Designing a minibinder against the Nop domain of nucleolar protein 58

Our target was the Nop domain of nucleolar protein 58 from Lodderomyces elongisporus, with this sequence: IAPNLTAMVGDLVGARFIAHAGSLTSLAKAPASTIQILGAEKALFRALKTKHDTPKYGIIYHASLVGQASGKNKGRIARTLAAKAALSVRYDCFDEERDDSDSFGLDNRGKVESRLSKLEG

The minibinder began as: MEAEELIDILIEEAEEKNPSEELKEFFKKVREMAKDPDYGDFPVIVLLLSKVKKSGIEISEKNLNKAREYKGVSDGELEKLLDIFLEEWKNQ

The two are predicted to dock like this:
Amino acid sequence: IAPNLTAMVGDLVGARFIAHAGSLTSLAKAPASTIQILGAEKALFRALKTKHDTPKYGIIYHASLVGQASGKNKGRIARTLAAKAALSVRYDCFDEERDDSDSFGLDNRGKVESRLSKLEG
Amino acid sequence: MEAEELIDILIEEAEEKNPSEELKEFFKKVREMAKDPDYGDFPVIVLLLSKVKKSGIEISEKNLNKAREYKGVSDGELEKLLDIFLEEWKNQ
């Protein structure tokens, strides 16, 4: 499993990222900007076809840190979270010396929380 | 530059190049999406550019570079994302 990715986005969102990418390795190779918009193309295309609201930032929109942000700051937090999620999933996938802890991910989560506090502030 | 401003610039260039009525209706929808804070700013820019490209309209390099330089976008990332969205248009 991907403990540091999970620390960033939760296990449900993390699993959706992995499933959408096809594998943990494929997700770990994705740039942060790609992670930010995974699934958004389908949501935006659905929004074009219907008048009903749909998820807008793709999969990342469902992460709790994005949900905690006010509407005006969701985009900035989603971008910051995607950058840290990319680092965390690469650490989970490619750092063979790591233990099974989520400490790297929790440190990065703290950085996103600090930015959210500053933006909301 | 904010997303709404960039989207207006891109639409204005596309409108000078004789867009279809379908594309004009699409521009109205994109402007609505750009005003909604729950839509991602860069994904809406990519959606717009992908539809304009699909329609055969070429956006100038000057204005494409504004999208490439948008807030934290990596080198080559716009093109990669455009390919993803263009593939999704084929699936519609």

All structures and binding effects here were computed, not measured, and may be mistaken.

The first round made the edit P37Y in a binder loop, and predicted binding stayed just as poor. With either proline or tyrosine, the binder could not be placed reliably on the target, so we had no contacts to compare. The starting design was kept.

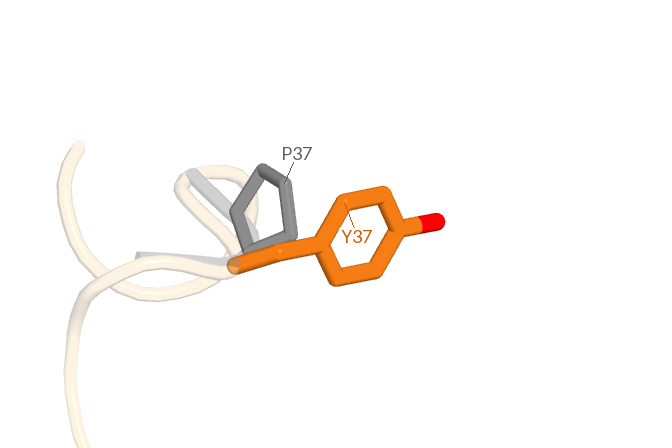
P37Y is shown with the old binder laid onto the new pose, the old side chain gray and the new one orange, and no target residue near enough to be drawn in blue. Dashes in these pictures mark polar contacts in a single prediction; only those that persist from model to model count as bonds in the text.

The second round combined P37Y, L47F, G72Q and K80H, and the calculation favored the set. The binder now had a defined position. Its Y37 lay against target G71 and K72, while F47, in its third helix, met a hydrophobic patch formed by target L44, F45 and L48. H80, in its fifth helix, hydrogen-bonded to target T34, and its loop residue Q72 found no consistent partner. We could not credit any one edit from this round alone, and all four went forward in the best design so far.

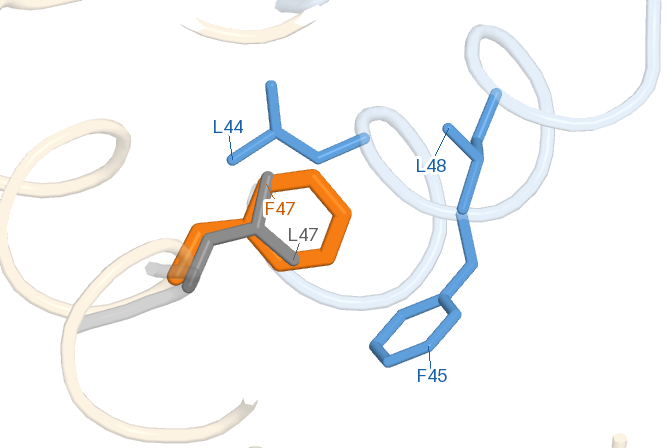
L47F is shown with target L44, F45 and L48.

Next came P43M, in the binder's third helix, and predicted binding was far weaker. The proline had rested against target I37 and A40, but with methionine there was no dependable arrangement of the complex. A long, flexible side chain may have fitted badly where a compact ring had been. Proline stayed.

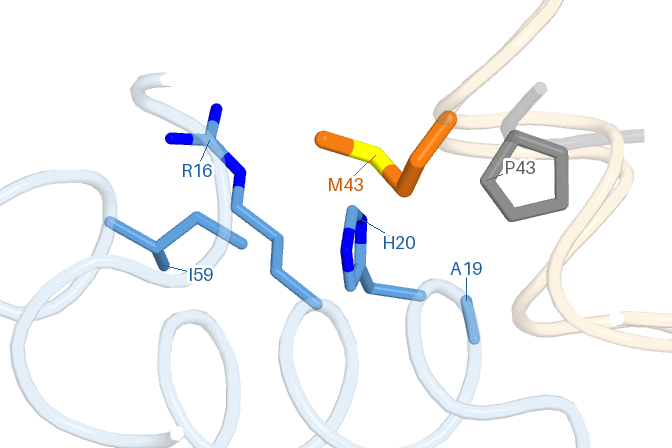
P43M is shown with target R16, A19, H20 and I59, with the old binder laid onto the new pose.

In round four, H80K restored the original lysine and left predicted binding about the same. The hydrogen bond to target T34 disappeared. Elsewhere, gains included binder V46 against target I37 and binder F85 against target A40, while losses included binder L81 against target S33. These shifts may have balanced out, and the histidine's bond seemed dispensable. With no clear gain, H80 remained.

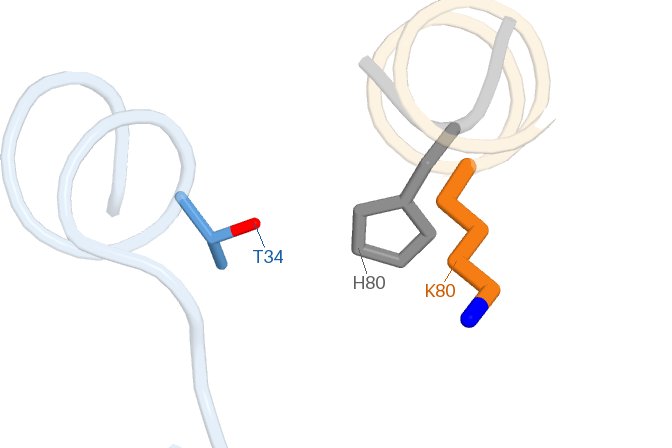
H80K is shown beside target T34.

Q92Y, at the binder's C-terminus, was probably disfavored by the calculation. Glutamine had touched target F45 and hydrogen-bonded to target K49, whereas the tyrosine variant could not be positioned with confidence. Perhaps the bulky ring could not stand in for the flexible amide. The edit was dropped.

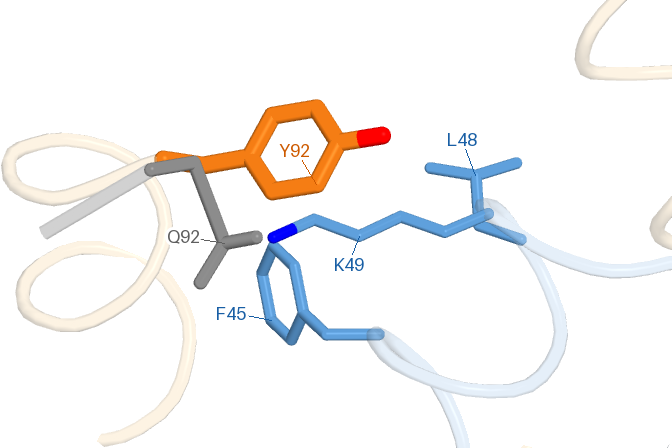
Q92Y is shown with target F45, L48 and K49, with the old binder overlaid on the new pose.

Round six tried Y37D in the binder loop, which was predicted to weaken binding. The tyrosine had lain along target G71 and K72, and with aspartate the binder's placement became uncertain. An acid near a lysine might sound attractive, but the short side chain presumably could not replace the ring's broad surface. Tyrosine was retained.

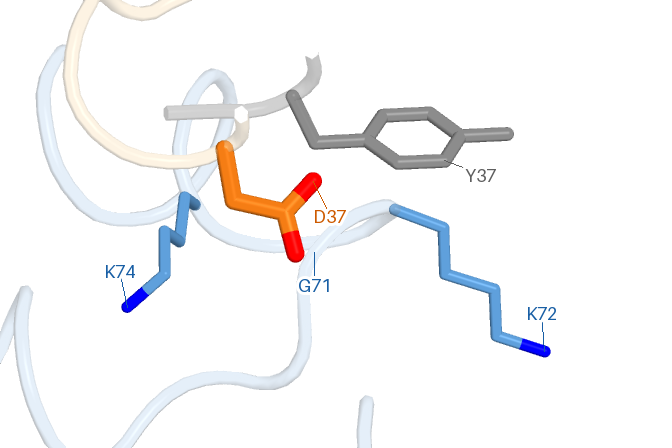
Y37D is shown with target G71, K72 and K74.

With I84Y, in the binder's fifth helix, predicted binding fell sharply. Isoleucine had sat against target E41, and the tyrosine variant had no reliable binding position. The carbon stem of a glutamate can support an aliphatic neighbor, and there may have been too little room for a ring. The best design so far was unchanged.

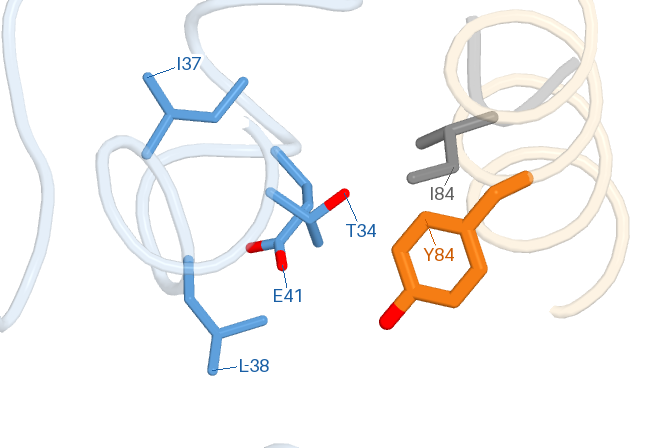
I84Y is shown with target T34, I37, L38 and E41.

Round eight brought K71L, in the binder's fourth helix, and it was predicted to strengthen binding greatly. Lysine had pressed against target R79, while leucine only grazed it. New contacts appeared elsewhere: binder M33 with target L44, binder D36 with target K56, and binder F42 with target Q36. A plausible reading is that removing a positive charge beside the arginine relieved repulsion and let the interface settle. L71 was carried forward.

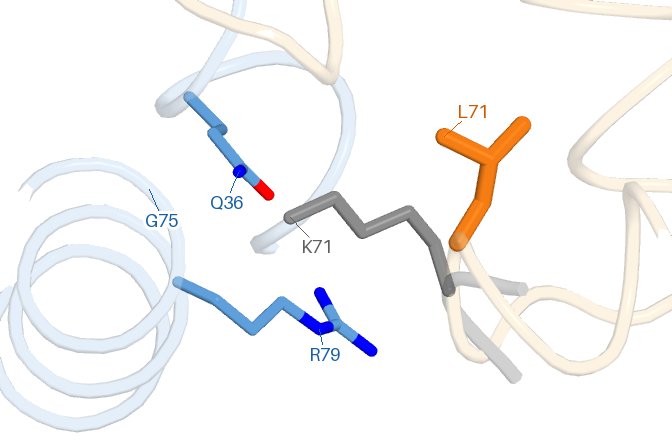
K71L is shown with target Q36, G75 and R79.

Then came W89M, in the binder's fifth helix, and predicted binding was stronger. Tryptophan had reached both F45 and L48 on the target, while methionine touched only F45. Meanwhile, the backbone of binder L71 gained a hydrogen bond to target R79, and binder I84 and F85 gained contacts with target E41 and A40, respectively. Binder D36 lost its salt bridge to target K56, and binder M33 left target A47. The slimmer side chain may have let its helix seat better. M89 joined the best design so far.

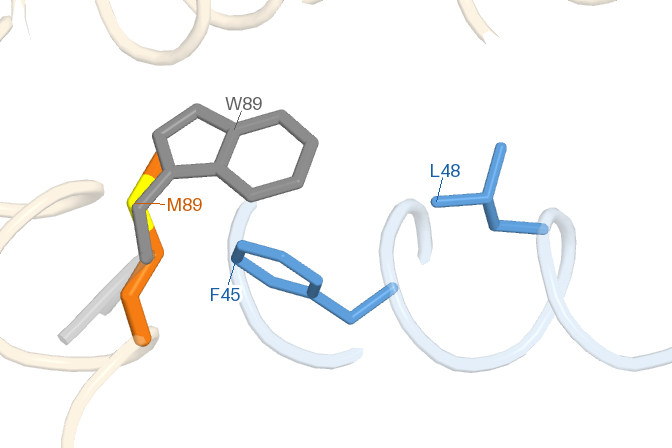
W89M is shown with target F45 and L48.

In round ten, F47V in the binder's third helix was strongly disfavored by the calculation. Phenylalanine had covered target L44 and F45, and with valine the complex had no trustworthy arrangement. Valine was probably too short to span that hydrophobic patch, and it is also less suited to a helix. F47 stayed.

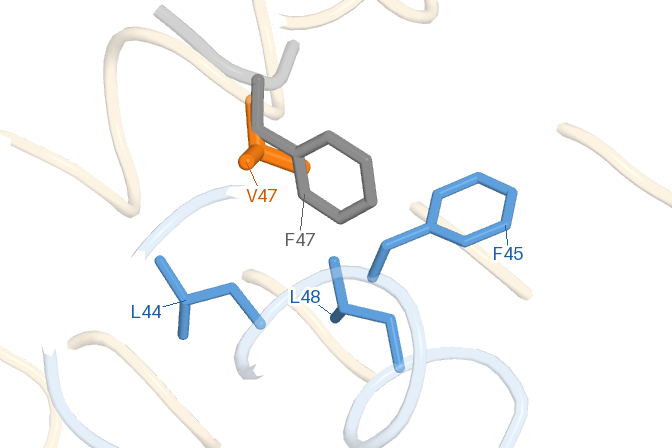
F47V is shown with target L44, F45 and L48.

P43A, in the same helix, was predicted to weaken binding greatly. The binder's proline had been nestled among target I37, A40 and Y57, and alanine left the binding position unresolved. Since both a longer and a smaller replacement had fared badly, the ring's particular shape, or its restraint on the backbone, seemed to matter. Proline was kept.

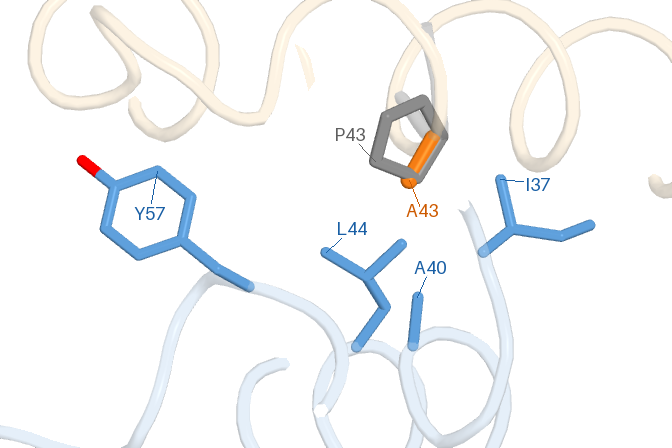
P43A is shown with target I37, A40, L44 and Y57.

Round twelve made I84R in the binder's fifth helix, and predicted binding was much weaker. Arginine preserved the contact with target E41 and even added a salt bridge to it. But among other shifts, binder P43 lost target I37, binder F47 lost target F45, and binder M33 moved from target L44 to L48. The new charge pair apparently did not pay for the disturbed hydrophobic packing, and the edit was discarded.

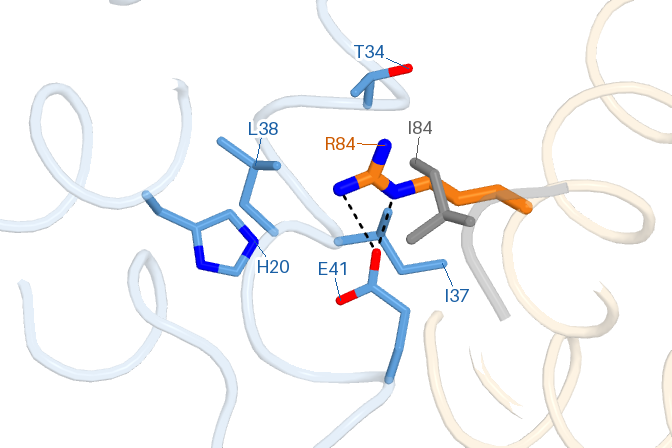
I84R is shown with target H20, T34, I37, L38 and E41.

At the binder's C-terminus, Q92I was heavily disfavored by the calculation. Isoleucine still touched target F45, but its side chain could not hydrogen-bond to target K49. Farther away, the hydrogen bonds from binder L71 to target R79 and from binder E77 to target S33 were also lost. Together with the less certain tyrosine result, this suggested that the glutamine's amide was useful, and Q92 remained.

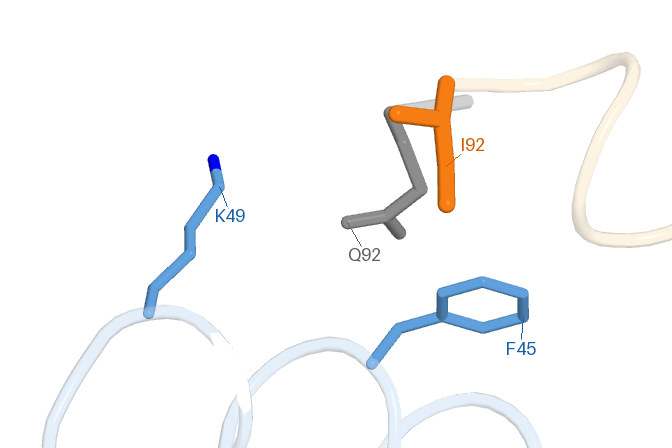
Q92I is shown with target F45 and K49.

In round fourteen, Y37P returned the binder loop to its starting residue, and predicted binding weakened. Tyrosine had leaned on target K72, whereas proline made no lasting contact. Neighboring binder residues D38 and Y39 picked up target T54 and L44, respectively, apparently without making up the difference. So tyrosine, which had not helped alone in the first round, did contribute in this setting, and it was kept.

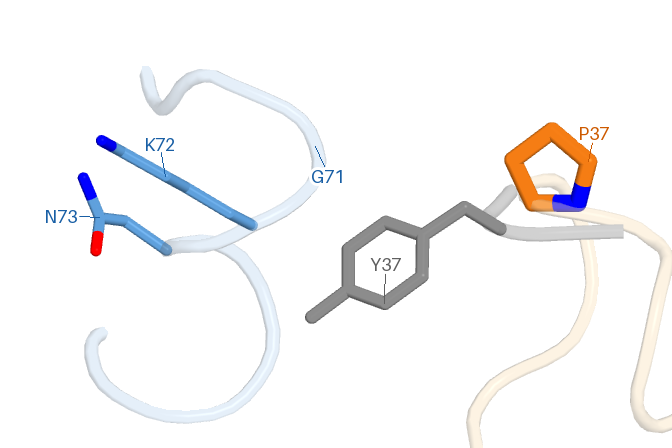
Y37P is shown with target G71, K72 and N73.

Y37E, at the same position, was predicted to weaken binding slightly. Glutamate gave up the packing against target K72 but made a backbone hydrogen bond to target Y57. Binder Y39 also reached target L44, and binder Q72 gained a backbone hydrogen bond to target R79, though binder E77 lost its bond to target S33. The new contacts may have softened the loss of the ring, but they did not clearly explain why aspartate, in an earlier design, had cost more. Y37 stayed.

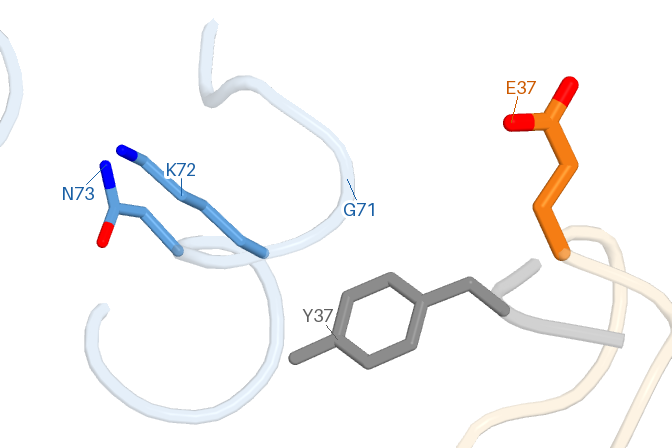
Y37E is shown with target G71, K72 and N73.

Round sixteen tried I84F in the binder's fifth helix, and the calculation strongly disfavored it. The ring touched target I37 as well as E41, and binder E32 gained a hydrogen bond to target H52. However, binder F26 lost target L48, binder M33 traded target L44 for L48, and binder E88 lost its salt bridge to target K42. As with tyrosine and arginine, extra bulk here may have pushed the interface out of register. Isoleucine was retained.

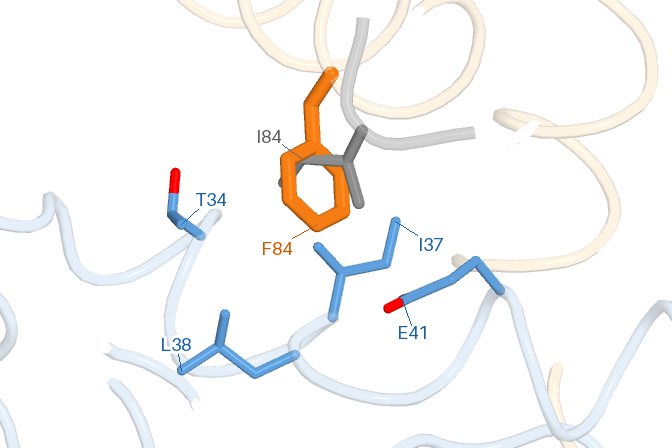
I84F is shown with target T34, I37, L38 and E41.

The best design overall carried P37Y, L47F, K71L, G72Q, K80H and W89M. It had a confidently modelled interface and far stronger predicted binding than the start. Its sequence was: MEAEELIDILIEEAEEKNPSEELKEFFKKVREMAKDYDYGDFPVIVFLLSKVKKSGIEISEKNLNKAREYLQVSDGELEHLLDIFLEEMKNQ

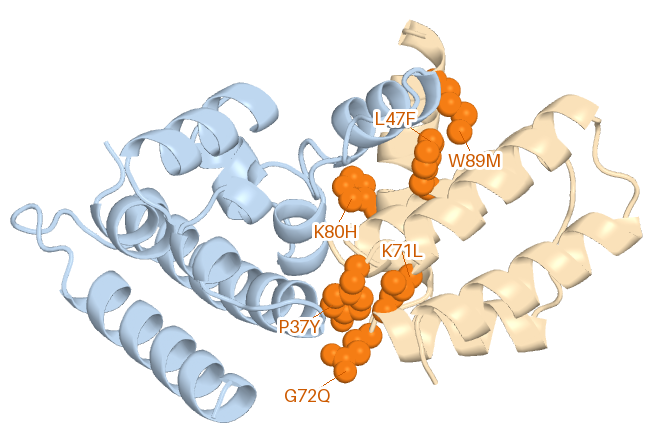
The whole final complex is shown with the target pale blue, the binder pale orange, and the side chains that differ from the start as orange spheres.

So what did this target want from a binder? The predictions favored a closely fitted hydrophobic center over target I37, A40, L44, F45 and L48, supplied by binder F26, M33, F42, P43, V46, F47, L81, F85 and M89. Among the binder positions tested, they preferred proline at 43, a large aromatic at 47, a compact isoleucine at 84 against target E41, and methionine over tryptophan at 89.

Around that center, they favored tyrosine at binder position 37 against target K72, an uncharged leucine at 71 near target R79, and glutamine at 92 to bond with target K49. Position 80 accepted histidine or lysine. The modelled interface also held backbone hydrogen bonds from binder D38 and G40 to target Y57 and a salt bridge from binder E88 to target K42, though no edit tested these directly.

The predictions argued against a positive charge beside target R79, added bulk at binder position 84, a small side chain at 47, and giving up the proline at 43, the ring at 37 or the amide at 92. An extra local contact, even a salt bridge, was not favored when it came with lost packing across the hydrophobic center.